Student: A methionine sits among the helical residues of this site on CheR, the bacterial chemotaxis protein methyltransferase. What surrounds it?

The target sequence is: MNSTVDTTGGAPNRRILLVDDSVDAALAMGMLLEALGHEVRTEHDGPRALASIDDFRPDVVVLDIGLPGMDGFEVAREMRKRDVTKHALMLAMTGYGSDADRADALAAGFDHHLTKPVSIDALEALLK

The starting minibinder is: SEEEAAKSAEEIAILLSQFKELIKRAVKEGDEELLEKMKRIFEEKAPGKVDEFERIYEEVVAAQ

A model of the two together, with the target as the first chain:
């Protein structure tokens, strides 16, 4: 009888960089994703997000395109130029009712877009 | 503005409801490891909300 299972449990499923200028929303979403087994780093503006990628090396970037200052499309284009993130799964978050940004998000290099408020189950489905 | 505050509050409320749904799932499945992980995450990331986590847990258990 095979009584031991080598689960390597506790290993994160994904390394997720979550970028959202709403501190409370980013905190809440990050905590949900951590509970689901992911390793999450949060940043609240584009420059800090870009500064983090060499250290954190994300597999997934979830990015609010409505960031103040450097916009989310610019952040995505920069990440697609960098070896560490050019192949990362990049998901755009758009504001409530802002479907107009879908085509622009895909052109900037996002793989999918999500309309806020984001369903964690919908996000999980894209991570698989 | 009041409209911006209302939208932010709505977003946070929806995220909180998703926490409650995850707690319900863990309780139903008897996933004690997930429940302990969630409590640890609240203690580390949102210590002022640990009582709220406990209250939600009690509500979920009471509704079983």
């Amino acid at each position: 009888m095979n009584s031991t299972v080598d689960t390597t449990g506790g290993a994160p499923n994904r390394r997720i960089l979550l970028v959202d200028d709403s501190v409370d929303a980013a905190l809440a979403m990050g905590m949900l994703l951590e509970a689901l087994g992911h390793e999450v780093r949060t940043e609240h503006d584009g420059p800090r997000a870009l500064a983090s990628i060499d250290d954190f090396r994300p597999d997934v970037v979830v990015l609010d395109i409505g960031l103040p200052g450097m916009d989310g499309f610019e952040v995505a284009r920069e990440m697609r130029k960098r070896d560490v993130t050019k192949h990362a799964l990049m998901l755009a978050m758009t504001g409530y009712g802002s479907d107009a940004d879908r085509a622009d998000a895909l052109a900037a290099g996002f793989d999918h877009h999500l309309t806020k408020p984001v369903s964690i189950d919908a996000l999980e489905a894209l991570l698989k | 503005s009041e409209e911006e505050a209302a939208k932010s509050a709505e977003e946070i409320a929806i995220l909180l409801s998703q926490f409650k749904e995850l707690i319900k799932r863990a309780v139903k499945e008897g996933d004690e490891e997930l429940l302990e992980k969630m409590k640890r995450i609240f203690e580390e990331k949102a210590p002022g909300k640990v009582d709220e986590f406990e209250r939600i847990y009690e509500e979920v258990v009471a509704a079983q």

Tutor: That is target M31, contacted by binder F19, I41, F42, K45 and A46. Nearby, target L27, A28, L32 and A35 offer nonpolar surface, flanked by acidic D24 and E34. All structures here are modelled, and all binding effects are predicted from them rather than measured. Each replacement is made in the best binder so far, called the reference.

Student: What does K to V at position 45 do?

Tutor: Predicted binding is greatly reduced. Valine keeps target M31 and adds L27, but loses lysine's salt bridge with E34. That charge pair probably outweighs the extra nonpolar contact.

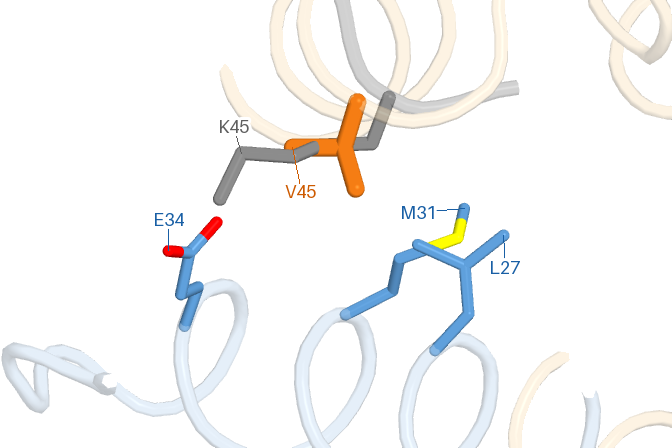
K to V at position 45, with the old side chain gray, the new orange, and target L27, M31 and E34 blue. These views use one predicted model apiece and draw its polar contacts as dashes; the description keeps to bonds found in a majority of the models.

Student: And M to F at position 38?

Tutor: It sharply reduces predicted binding. Methionine grazes target A35, while phenylalanine rests against it. That doesn't explain the loss, though the rigid ring may crowd its surroundings.

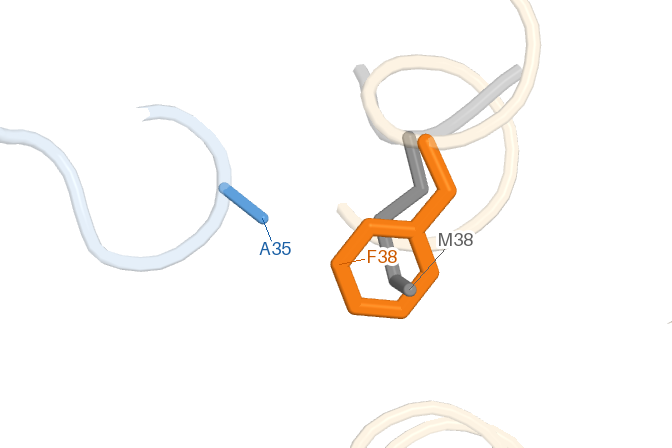
M to F at position 38, beside target A35.

Student: What about E to R at position 11, K to Q at 37 and I to A at 41?

Tutor: Predicted binding is far reduced. Binder E11 lay against target A25 and K116, K37 against A35, and I41 across M31, E34 and A35. No reliable pose emerges, so the new contacts are unknown.

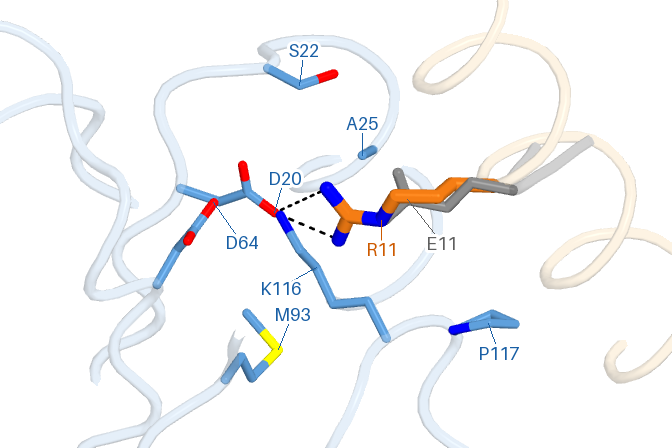
E to R at position 11, near target D20, A25 and K116.

Student: Suppose we combine F to V at position 19, K to I at 37 and I to F at 41?

Tutor: Predicted binding is heavily reduced, and the binder's placement is uncertain. Valine may underfill the space F19 occupied against target A28, M31 and L32, but the replacements cannot be judged separately.

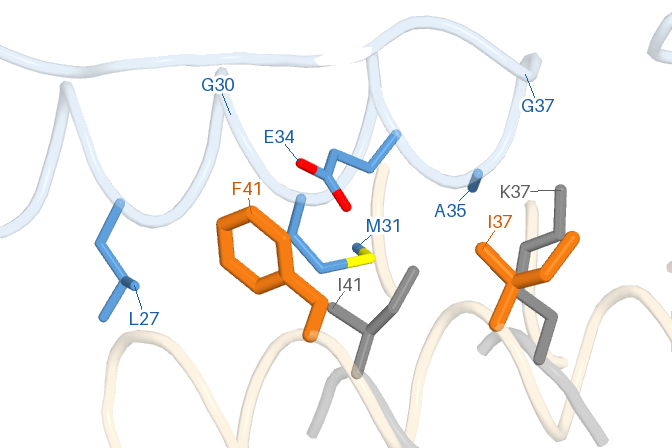
I to F at position 41 and K to I at 37, near target M31, E34 and A35.

Student: How about E to G at position 11, Q to L at 18 and E to Q at 21?

Tutor: Predicted binding is improved, and this becomes the reference. The pose shifts, and binder Q21 takes over Q18's hydrogen bonds to the backbone of target V118 and I120, while L18 settles against nonpolar target M29 and L32. Glycine gives up E11's packing but removes a negative charge near target D20. Any of these could contribute.

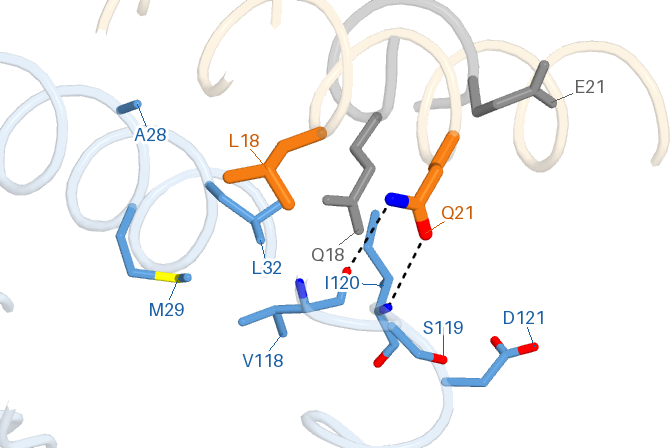
Q to L at position 18 and E to Q at 21, with target M29, L32, V118 and I120.

Student: What follows from I to T at position 41?

Tutor: Predicted binding is strongly reduced. Smaller, polar threonine keeps target M31 but loses E34 and A35, coverage this reference seems to depend on.

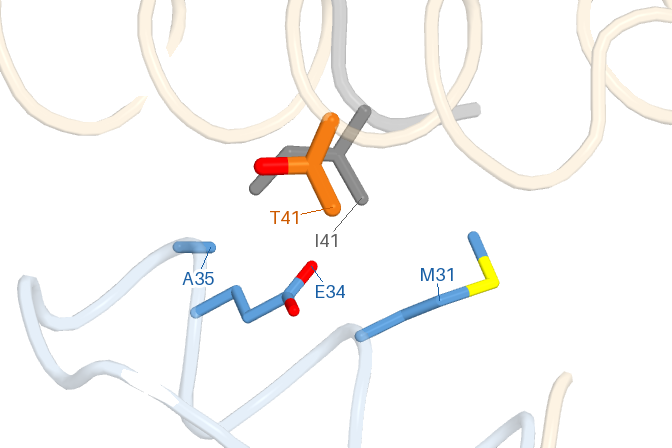
I to T at position 41, with target M31, E34 and A35.

Student: And K to A at position 37?

Tutor: That greatly reduces predicted binding. Alanine scarcely reaches target A35, where lysine's long chain rested, and binder R25 loses its salt bridge with target D121. Lysine may help steady the whole pose.

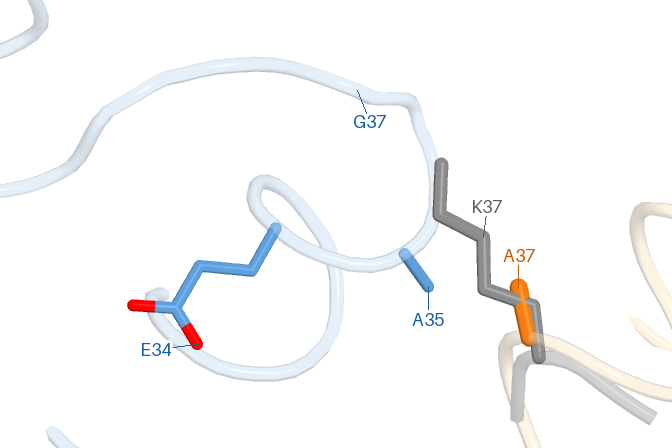
K to A at position 37, by target E34, A35 and G37.

Student: What if I to L at position 23 joins K to A at 37 and I to V at 41?

Tutor: Predicted binding is again much reduced. Position 23 has no stable target contact either way, and valine keeps isoleucine's partners. The alanine, damaging alone, could account for the result.

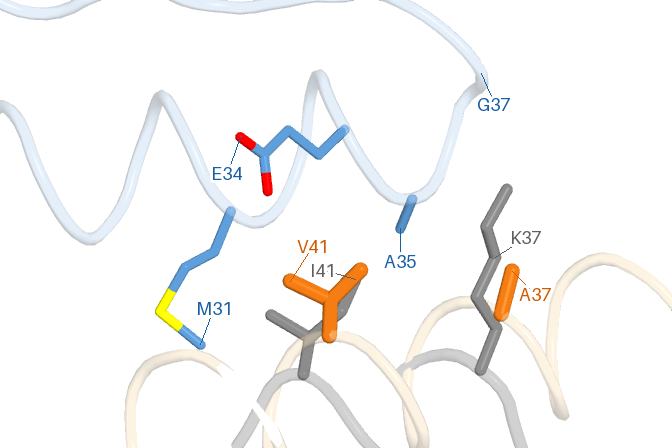
I to V at position 41 and K to A at 37, with target M31, E34 and A35.

Student: How does A to F at position 46 fare?

Tutor: Predicted binding is severely reduced, with no dependable pose. The binder's loop alanine sits against target M31, perhaps leaving too little room for a ring.

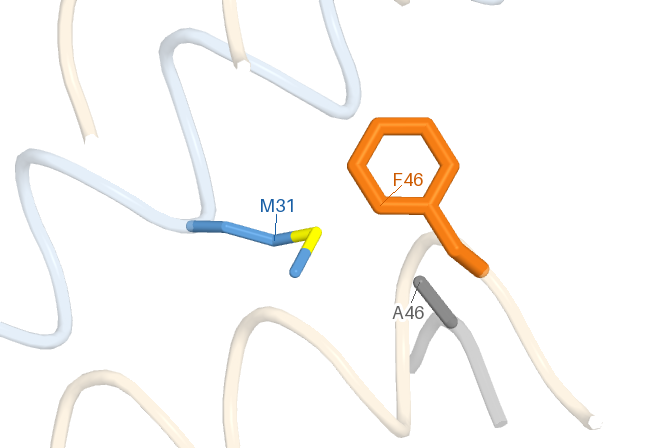
A to F at position 46, overlaid on the earlier pose beside target M31.

Student: Consider L to F at position 22, I to R at 41 and E to A at 44.

Tutor: This design greatly reduces predicted binding and cannot be placed confidently. It removes binder E44's charge near target E34, but alters two nonpolar contacts: L22 on target L32, L36 and I120, and I41 around target M31. Added bulk or charge might be responsible.

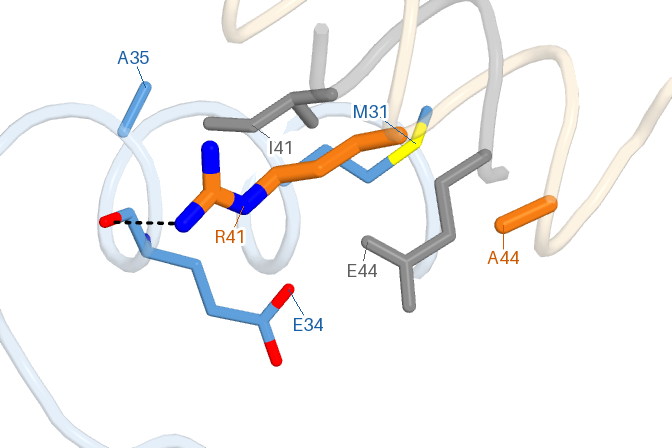
I to R at position 41 and E to A at 44, near target M31, E34 and A35.

Student: What about A to F at position 6?

Tutor: Predicted binding is greatly improved, making this the reference. Alanine had no lasting contact, whereas phenylalanine reaches from its loop across target D24, L27, A28 and M31. Binder L18 also gains target A28. The ring plausibly extends the buried nonpolar patch.

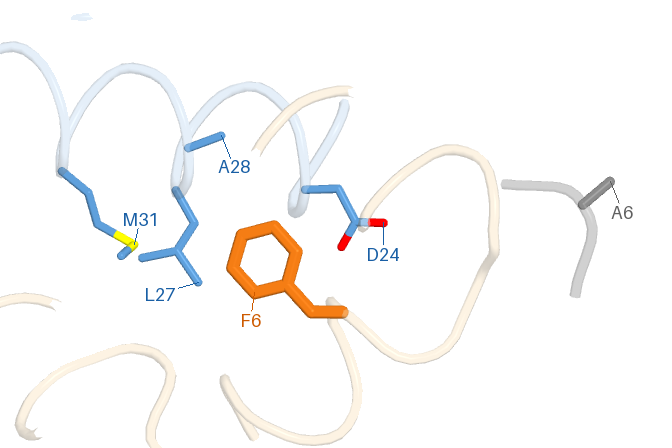
A to F at position 6, with the old binder overlaid on the new pose by target D24, L27, A28 and M31.

Student: Then F to I at position 6?

Tutor: Predicted binding is reduced. Isoleucine retains target D24, L27 and A28 but misses M31, suggesting that the ring's reach matters.

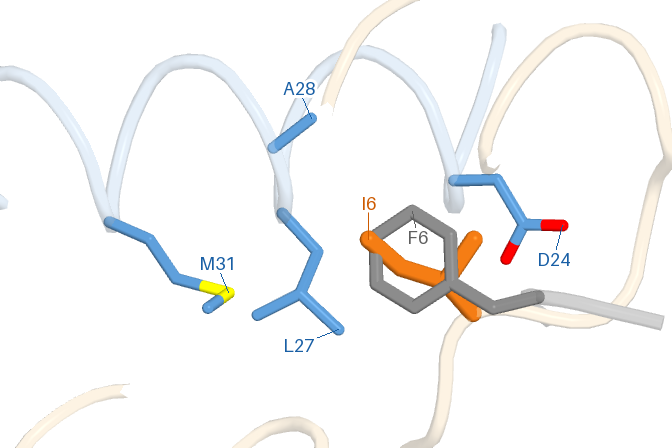
F to I at position 6, with target D24, L27, A28 and M31.

Student: What does I to T at position 41 do in this reference?

Tutor: This time predicted binding is essentially unchanged. Threonine again loses target E34 and A35. Binder F6 may now anchor the complex enough to tolerate that, so a replacement's cost can depend on its background. The reference keeps isoleucine.

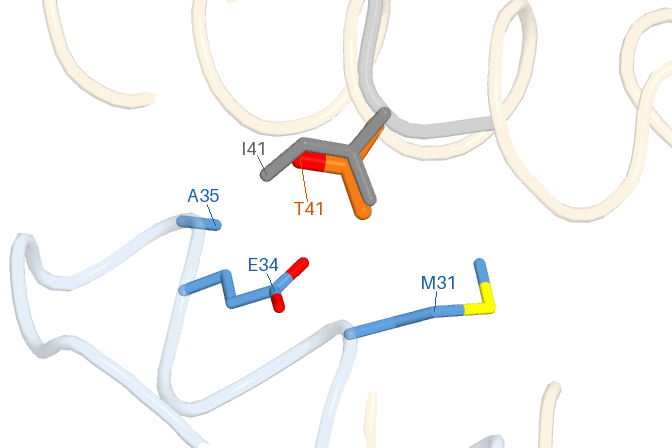
I to T at position 41, beside target M31, E34 and A35.

Student: And A to P at position 5?

Tutor: It leaves predicted binding about unchanged. Alanine brushes target D24 and proline lies against L27, a trade with no evident benefit, so alanine stays.

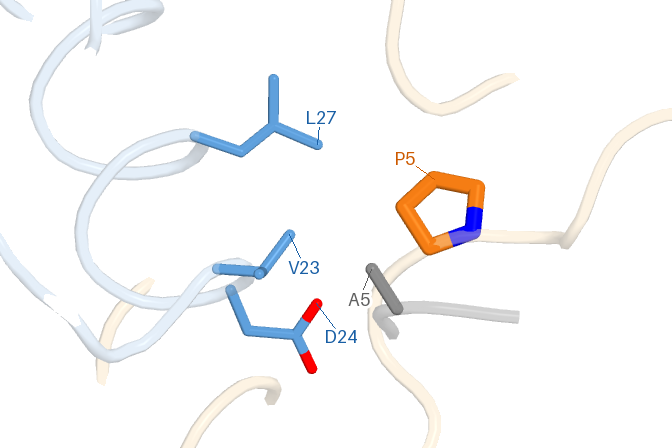
A to P at position 5, near target V23, D24 and L27.

Student: How about E to A at position 3, K to P at 7 and K to R at 45?

Tutor: Predicted binding is sharply reduced. Position 3 remains without steady contact, and proline gains target D24 and L27. Arginine keeps the salt bridge to target E34 but loses L27, while binder A46 leaves target M31. Either a stiffer loop or the larger charged group could be at fault.

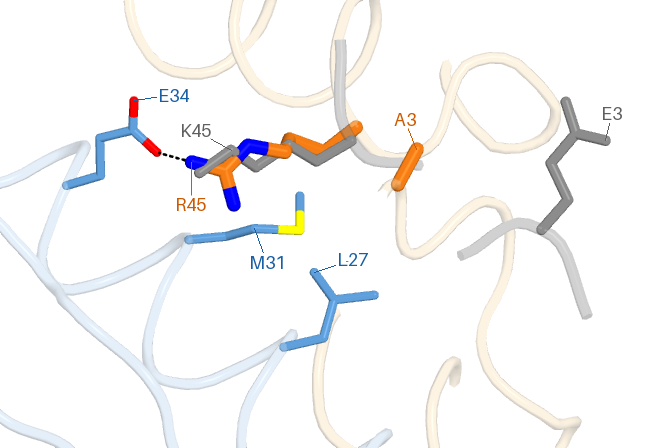
K to R at position 45 and E to A at 3, with target L27, M31 and E34.

Student: What happens with M to G at position 38?

Tutor: Predicted binding is roughly unchanged, despite some contacts lost elsewhere, and the reference stands. Both residues only skim target A35. Given the phenylalanine result, this position seems to tolerate shrinking better than added bulk.

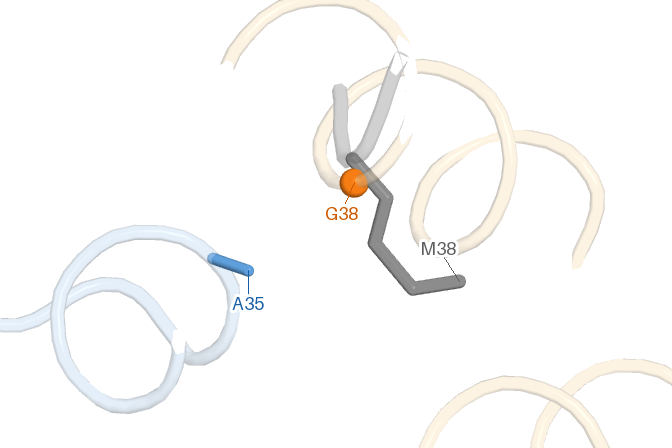
M to G at position 38, beside target A35.

Student: And A to M at position 5, L to A at 18 and Q to I at 21?

Tutor: Together they strongly reduce predicted binding. Methionine gains target L27, but alanine gives up A28 and M29, and isoleucine's side chain cannot hydrogen-bond to the target backbone at V118 and I120. Either loss may matter.

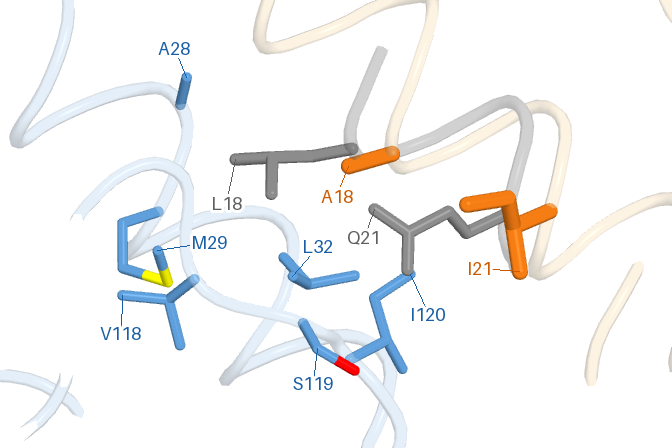
L to A at position 18 and Q to I at 21, with target A28, M29, L32, V118 and I120.

Student: What about F to E at position 42?

Tutor: Predicted binding is greatly reduced. Glutamate hardly meets target M31, which the ring covered. Binder A46 also loses that methionine, and binder F19 loses target L32. A charge probably suits this oily cluster poorly.

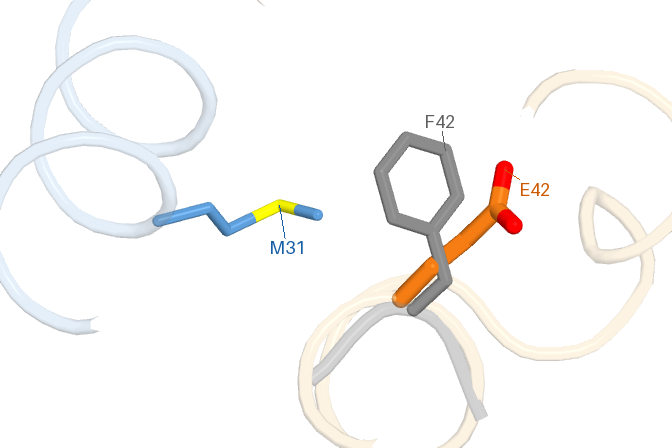
F to E at position 42, beside target M31.

Student: Which design is best overall?

Tutor: The one carrying F6, G11, L18 and Q21. Its modelled interface is confident, and predicted binding is greatly improved over the start.

Its sequence is: SEEEAFKSAEGIAILLSLFKQLIKRAVKEGDEELLEKMKRIFEEKAPGKVDEFERIYEEVVAAQ

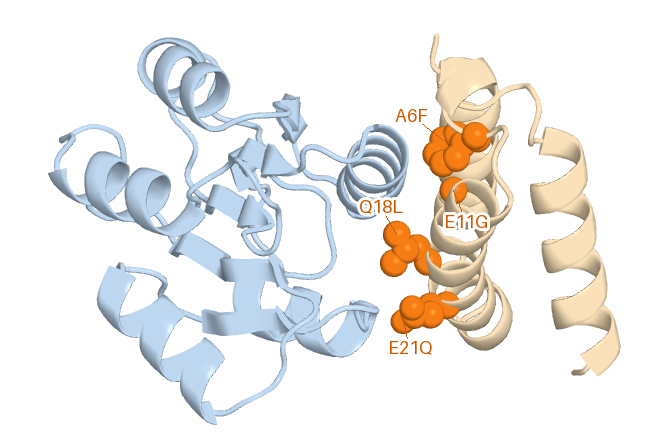
The final complex, with the target pale blue, the binder pale orange, and side chains differing from the start as orange spheres.

Student: So what does this target want from a binder?

Tutor: The predictions favor nonpolar cover along the target helix around M31. On the binder, that means an aromatic ring at position 6, leucines at 15, 18 and 22, phenylalanines at 19 and 42, and small alanine at 46. Isoleucine suits 41, though threonine is tolerated alongside F6.

Around that core, they favor binder Q21 hydrogen-bonding to the target backbone, R25 pairing with target D121 and E124, K37 lying against target A35, and K45 pairing with target E34. Support for L15 and R25 comes only from contacts, and L18, F19, Q21 and L22 are never varied alone.

They disfavor bulky rings at binder positions 38 and 46, a negative charge at 42, and short nonpolar replacements for the lysines at 37 and 45.